Engineer: The target is a bacterial NADPH-dependent 7-cyano-7-deazaguanine reductase: MDKDTLNKIKSLKLEYKSYPQKELLVAIPNPYPGREYEEEVITSEFTTLCPLNPGQPDFATLAIKYVPDKKLLELKSLKFYLTSYRTVEIFFEEATNRVLDDLVAVVKPKRMEIAAEWNIRGGMGTLIRATYSK

The starting binder is a nanobody, numbered sequentially along its chain: QVQLQESGGGLVQPGGSLRLSCSASGSIIENFMVGWYRQALGKQRELVANIDSDDIDVYIDSVKGRFTISRDNAKNMVYLQMNSLKPEDTAVYFCNAIELRKGRYDPGRAYWGQGTQVTVSS

Predicted structure:
Amino acid sequence: MDKDTLNKIKSLKLEYKSYPQKELLVAIPNPYPGREYEEEVITSEFTTLCPLNPGQPDFATLAIKYVPDKKLLELKSLKFYLTSYRTVEIFFEEATNRVLDDLVAVVKPKRMEIAAEWNIRGGMGTLIRATYSK
Amino acid sequence: QVQLQESGGGLVQPGGSLRLSCSASGSIIENFMVGWYRQALGKQRELVANIDSDDIDVYIDSVKGRFTISRDNAKNMVYLQMNSLKPEDTAVYFCNAIELRKGRYDPGRAYWGQGTQVTVSS
């Protein structure tokens, strides 16, 4: 990991906006690029705002599962990126797919799946799976 | 169950400051996301700021740099320091707490205070 990457990670700062801040994401080198293995990162603290009632937060458990190529997700920057959704009015489907797109763009994995289990609304739970393959 | 009681609202001139307090009872708020929302007359309630169980705070753009959320887990208190107040900040301010249970925030365990009026007028 080079010095510029370390400095970026140490200086991460949220800039509370109406859109998620993909520029916060950092990728680090995969130490085993010739080995096919799967990594899964799970968080139940993902929070967005309901577009139909922005005074009401929405919550999801995200499972981010991927097969790395040359790069790995750096977890502090991932936490900051996901936290940047806390002030974003966004529907479940767009949030899940945008997380996939932003992570794929930064990490360029062999495969990735985002599984999002959203909070119950109107007696209905929503589970969304968004996938990418090279 | 958690009960929330706000205090510290009032009338203030533009440019002034207020500090809102939210007292929680019935449970320790250490494992909660806690926050402040506001509702101006004729508008929907909107997020102002919240702070999660790891003490990561976020703010909407209109209050950034002027408002500061904090919590005192030992006293079971949440605060909102409001500086450089503007007439646009006039609203009823509500304290909110959402329980983190087994690593998950549960909207069925969301609690709200009764609200405190903040009025900024020239």

What is the site like?

Analyst: It spans strand residues such as Thr47, Pro57 and Phe59, a helical stretch including Lys79, Phe80 and Arg86, and loop residues such as Leu14 and Glu45. The starting binder has no reliable placement. Every structure and outcome here is computed, not measured.

Engineer: Would tyrosine 59 to isoleucine, in the binder's CDR2, compromise its hold?

Analyst: Unlikely; the predicted hold stays about the same. Neither version settles into a convincing pose, and the starting design stays.

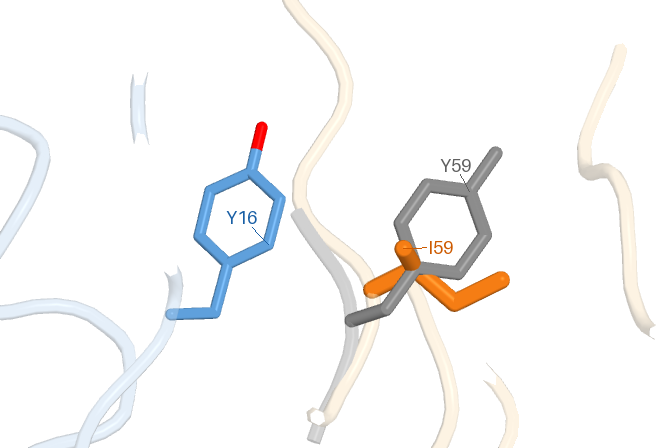
Tyrosine 59 to isoleucine with target Tyr16, showing the old side chain in gray, the new in orange and the target in blue. The close-ups each come from a single predicted structure, whose polar contacts are dashed; some don't hold up in repeat predictions, and the text doesn't count them.

Engineer: Do methionine 33 to glutamate in CDR1, with arginine 104 to asparagine and proline 107 to leucine in CDR3, favour binding or disfavour it?

Analyst: They are predicted to disfavour it and are dropped. The pose remains uncertain, so contacts cannot say why.

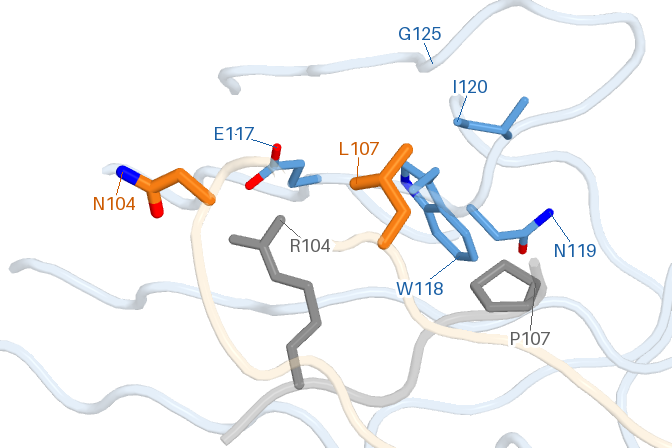
Arginine 104 to asparagine and proline 107 to leucine with target Glu117, Trp118 and Ile120, the old binder overlaid on the new pose.

Engineer: Does isoleucine 56 to leucine, in CDR2, weaken binding?

Analyst: No, it strengthens predicted binding and becomes the best design so far. A credible pose emerges, with Leu56 nestled against target Leu14, Lys79, Phe80 and Thr83, and a backbone hydrogen bond to Arg86. Leucine's shape plausibly suits this partly hydrophobic patch.

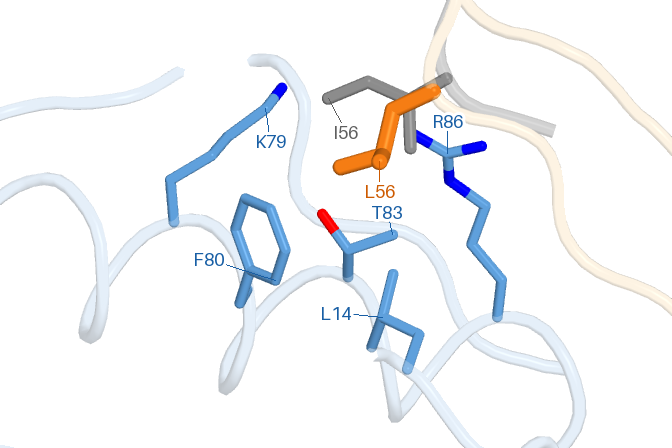
Isoleucine 56 to leucine with target Leu14, Lys79, Phe80, Thr83 and Arg86.

Engineer: Would arginine 101 to lysine, in CDR3, loosen the hold?

Analyst: Unlikely; the predicted hold tightens greatly, and the mutation is kept. Arg101 has no stable contact, and Lys101 only grazes target Ser44 and Thr61. Elsewhere, binder Met33 gains packing on Glu45 and Thr47, and binder Tyr37 on Pro57, while contacts with target Leu52 and Thr87 disappear. The benefit may come from the binder reseating itself.

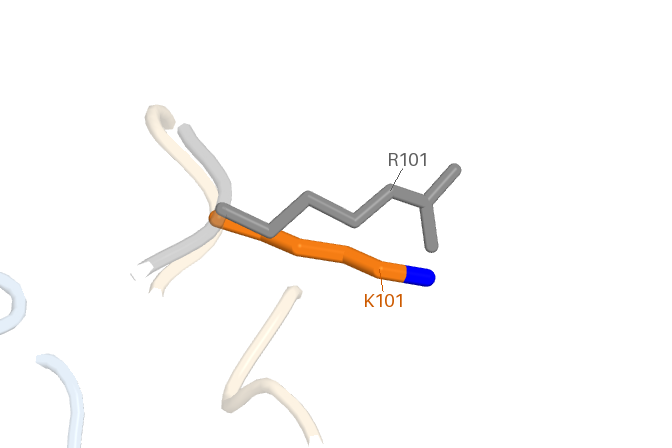
Arginine 101 to lysine, the old binder overlaid on the new pose, with no target residue close enough to draw.

Engineer: Does proline 107 to tyrosine favour binding or disfavour it?

Analyst: Neither, the predictions suggest, so proline stays. The larger ring trades packing on target Trp118 and Asn119 for Glu117, Ile120 and Gly125, apparently an even exchange.

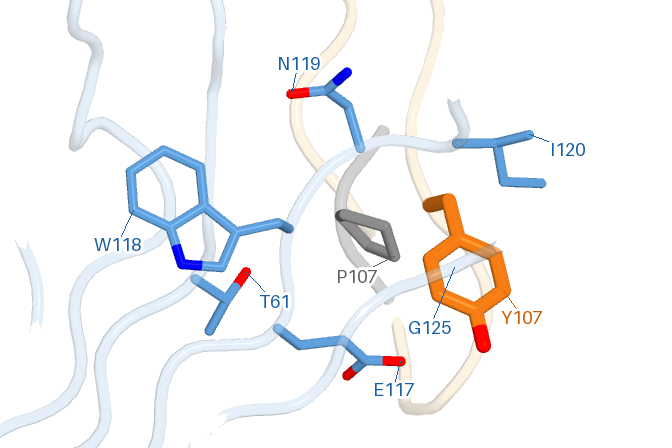
Proline 107 to tyrosine with target Glu117, Trp118, Asn119, Ile120 and Gly125.

Engineer: Does leucine 56 to threonine weaken binding?

Analyst: No, predicted binding looks unaffected, and leucine stays. The smaller threonine keeps target Lys79 and the backbone bond to Arg86 but loses Leu14, Phe80 and Thr83. Binder Asp54 loses its salt bridge to Lys79 but also escapes the like-charged Glu45, which may compensate. Filling this patch seems optional here.

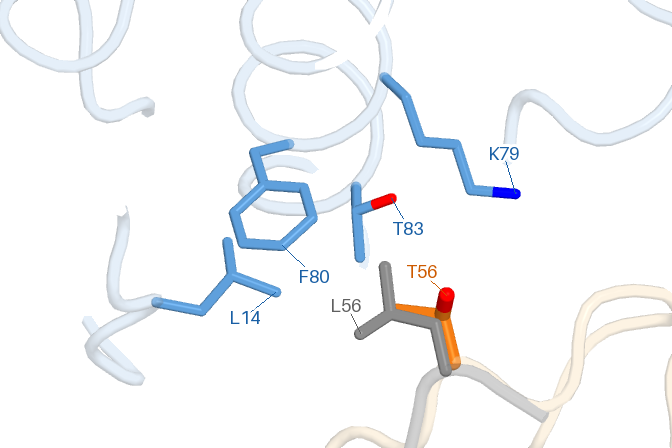
Leucine 56 to threonine with target Leu14, Lys79, Phe80 and Thr83.

Engineer: Would isoleucine 51 to tyrosine and aspartate 52 to glutamate in CDR2, with glycine 108 to alanine in CDR3, compromise the hold?

Analyst: Yes, severely in the prediction, so they are discarded. Ile51 lightly touches target Arg86, Gly108 brushes Phe59, and Asp52 forms salt bridges with Lys79 and Arg86. Afterwards no dependable pose remains. A longer acid might misalign those bridges, but this trial cannot assign blame.

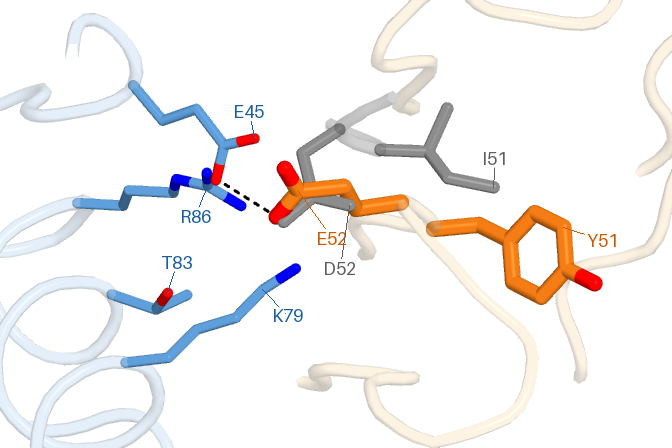
Isoleucine 51 to tyrosine and aspartate 52 to glutamate with target Glu45, Lys79, Thr83 and Arg86.

Engineer: Does asparagine 96 to threonine, in CDR3, favour binding or disfavour it?

Analyst: Neither, as modelled, so asparagine stays. Its faint contact with target Pro57 goes, as does binder Tyr37's packing there, while binder Gln44 reaches Pro54. These small shifts seem to cancel.

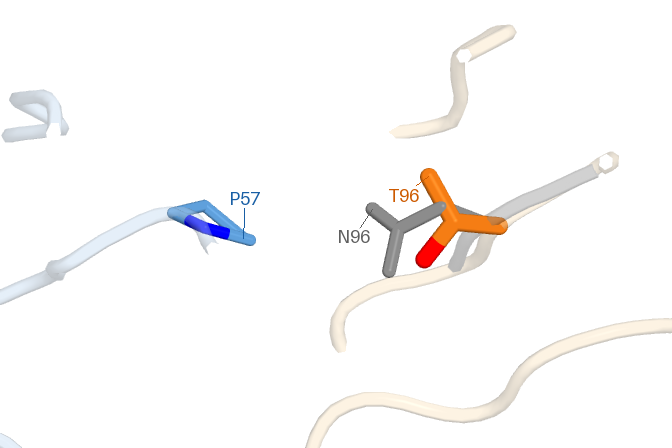
Asparagine 96 to threonine with target Pro57.

Engineer: Does proline 107 to threonine weaken binding?

Analyst: No, predicted binding holds level, and proline again stays. Threonine gives up target Trp118 and Asn119 and merely skims Ile120. Together with the tyrosine trial, this suggests a tolerant position.

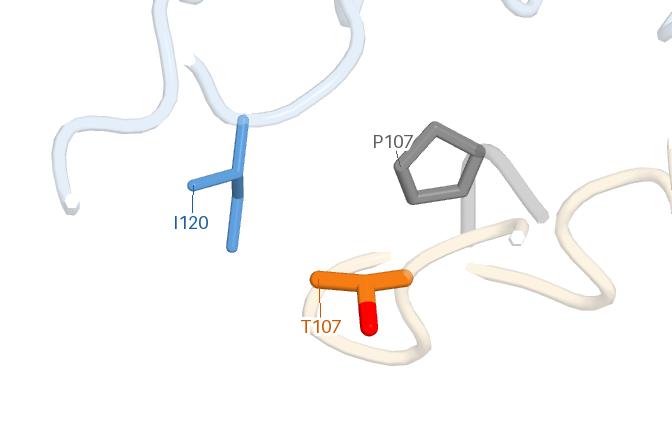
Proline 107 to threonine with target Ile120, the old binder overlaid on the new pose.

Engineer: Would isoleucine 98 to asparagine, leucine 100 to valine and glycine 103 to glutamine, all in CDR3, compromise the hold?

Analyst: Yes, the modelled hold weakens, and they are dropped. Asn98 keeps target Phe59 but loses Pro57, while Val100 keeps Glu45 but loses Ser44. Gln103 newly brushes Thr61, and binder Lys101 gains a backbone hydrogen bond to Ser44. Reduced hydrophobic coverage may outweigh those gains, though no mutation is isolated.

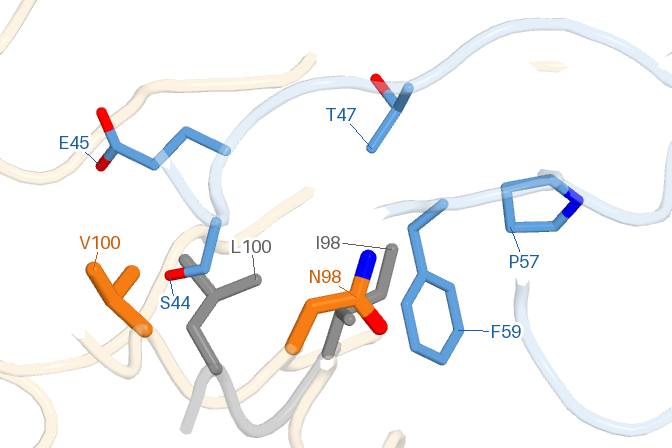
Isoleucine 98 to asparagine and leucine 100 to valine with target Ser44, Glu45, Pro57 and Phe59.

Engineer: Does leucine 100 to phenylalanine favour binding or disfavour it?

Analyst: It favours predicted binding and gives the best design so far. The ring retains target Ser44 and Glu45 and also reaches Phe59, plausibly adding aromatic packing. Binder Lys101 gains a salt bridge with Glu117 and binder Leu47 regains Thr87, although binder Met33 and Ser53 let go of Glu45.

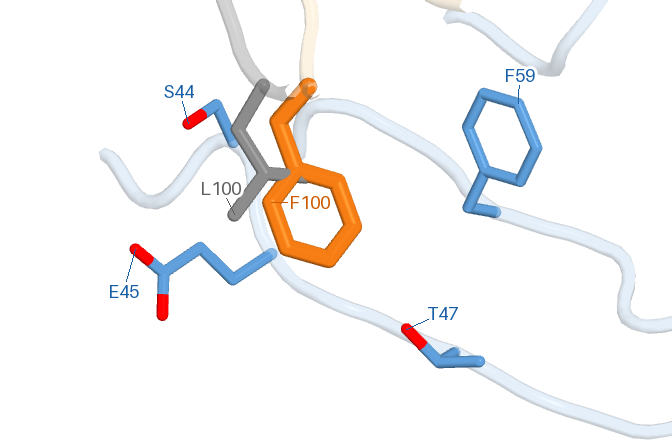
Leucine 100 to phenylalanine with target Ser44, Glu45, Thr47 and Phe59.

Engineer: Does methionine 33 to leucine weaken binding?

Analyst: Yes, predicted binding falls sharply, so methionine stays. Met33 lies against target Thr47 and Arg86, while Leu33 reaches only Arg86. Binder Phe100 loses Phe59, Trp112 loses Pro57, and Lys101 loses its salt bridge. New contacts form with target Thr87 and Ser44, but binder Asp54 approaches Glu45 again. In this setting, the shorter, branched side chain seems to unsettle the wider interface.

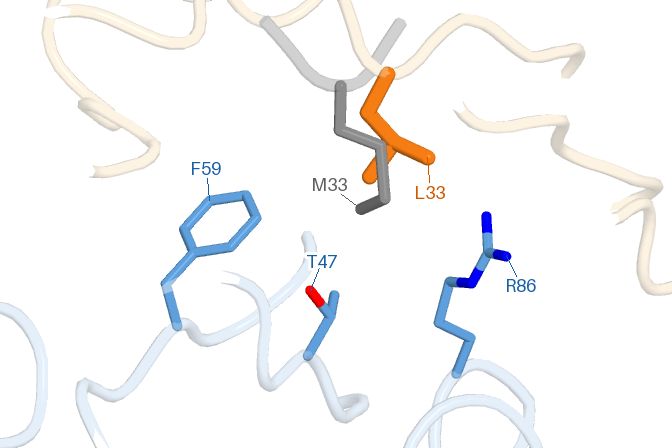
Methionine 33 to leucine with target Thr47, Phe59 and Arg86.

Engineer: Would asparagine 31 to threonine, methionine 33 to leucine and valine 34 to leucine, all in CDR1, compromise the hold?

Analyst: Yes, the predicted loss is large, and they are rejected. Positions 31 and 34 make no lasting contact before or after. Leu33 again misses target Thr47, the Lys101 salt bridge breaks, and binder Phe100 loses both Ser44 and Phe59. This resembles the effect of Leu33 alone.

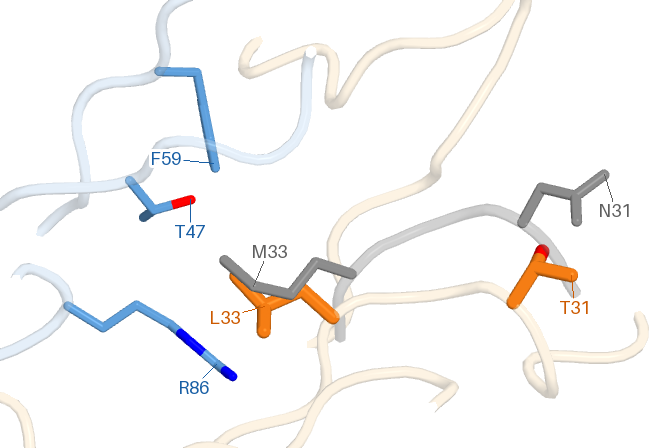
Asparagine 31 to threonine and methionine 33 to leucine with target Thr47, Phe59 and Arg86.

Engineer: Does isoleucine 28 to serine, in CDR1, favour binding or disfavour it?

Analyst: Neither, in the model, and isoleucine stays. Neither side chain steadily engages the target, which probably explains why polarity matters little here.

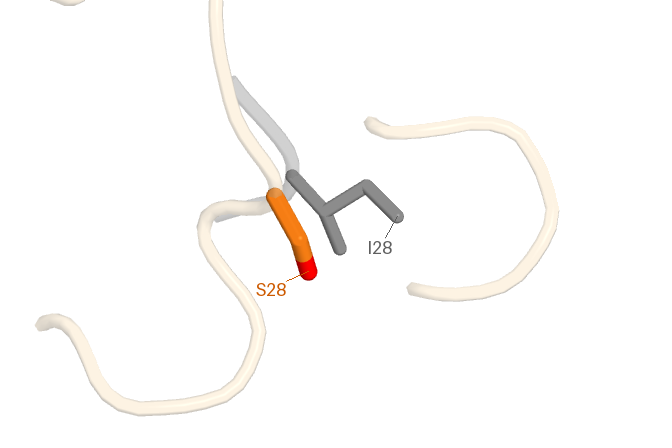
Isoleucine 28 to serine, with no target residue close enough to draw.

Engineer: Do isoleucine 51 to leucine, leucine 56 to glutamine and asparagine 96 to arginine weaken binding?

Analyst: Yes, predicted binding drops steeply, and they are discarded. The pose becomes unreliable, taking with it Leu56's packing and the light contacts of Ile51 with target Arg86 and Asn96 with Pro57. Positions 56 and 96 each tolerate threonine, so longer polar side chains may be the trouble, but position 51 could equally be responsible.

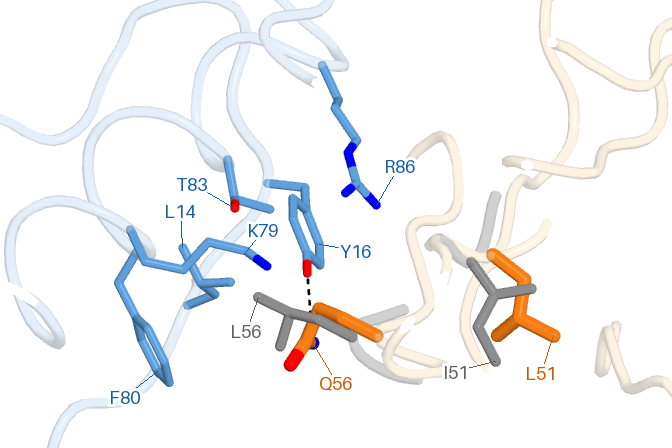
Isoleucine 51 to leucine and leucine 56 to glutamine with target Leu14, Lys79, Phe80 and Arg86.

Engineer: Would asparagine 31 to threonine and methionine 33 to leucine, with alanine 110 to valine in CDR3, compromise the hold?

Analyst: Unlikely; the predicted hold tightens, and all are kept. Val110 packs against target Phe59, which alanine only grazes. Thr31 remains out of contact, but Leu33 now holds both Thr47 and Arg86. Binder Tyr105 gains a backbone hydrogen bond to Glu117, and Pro107 meets Ile120. Valine may support a pose that accommodates Leu33, though its effect is not isolated.

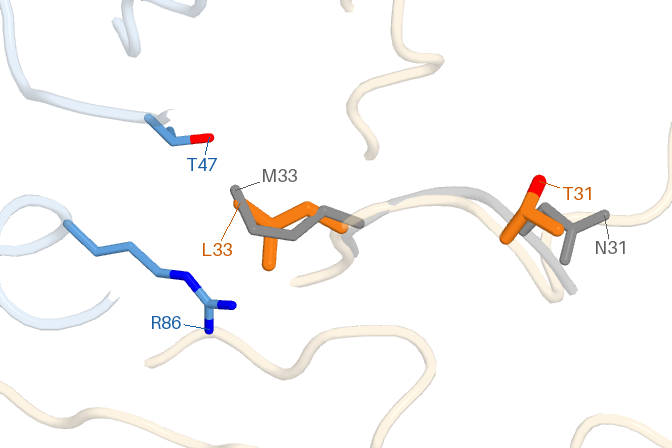
Asparagine 31 to threonine and methionine 33 to leucine with target Thr47 and Arg86.

Engineer: Which design is best overall?

Analyst: That one, with a confidently modelled interface and far better predicted binding than the start. It carries Thr31, Leu33, Leu56, Phe100, Lys101 and Val110: QVQLQESGGGLVQPGGSLRLSCSASGSIIETFLVGWYRQALGKQRELVANIDSDDLDVYIDSVKGRFTISRDNAKNMVYLQMNSLKPEDTAVYFCNAIEFKKGRYDPGRVYWGQGTQVTVSS

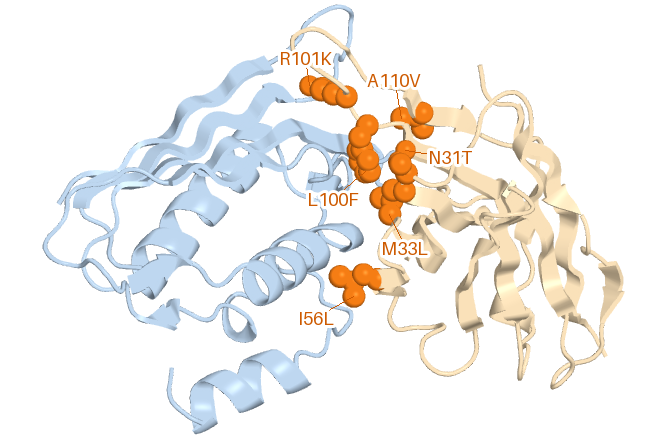
The final complex, with the target pale blue, the binder pale orange and the mutated side chains as orange spheres.

Engineer: What does this target want from a binder?

Analyst: The predictions favour hydrophobic coverage of target Pro57 and Phe59, supplied by binder Tyr37, Ile98, Trp112, Val110 and an aromatic residue at 100. On the helical side, they favour acids facing Lys79 and Arg86, supplied by binder Asp52 and Asp54, although target Glu45 is close enough to repel them. They prefer leucine to isoleucine at binder position 56, with threonine tolerated, and lysine to arginine at 101. Position 33 does best with a nonpolar side chain that reaches both target Thr47 and Arg86, while 28 and 107 seem permissive.

They argue against Leu33 on its own, trimming the hydrophobic residues at 98 and 100 together, and combinations that disturb binder Ile51 along with Asp52 or Leu56.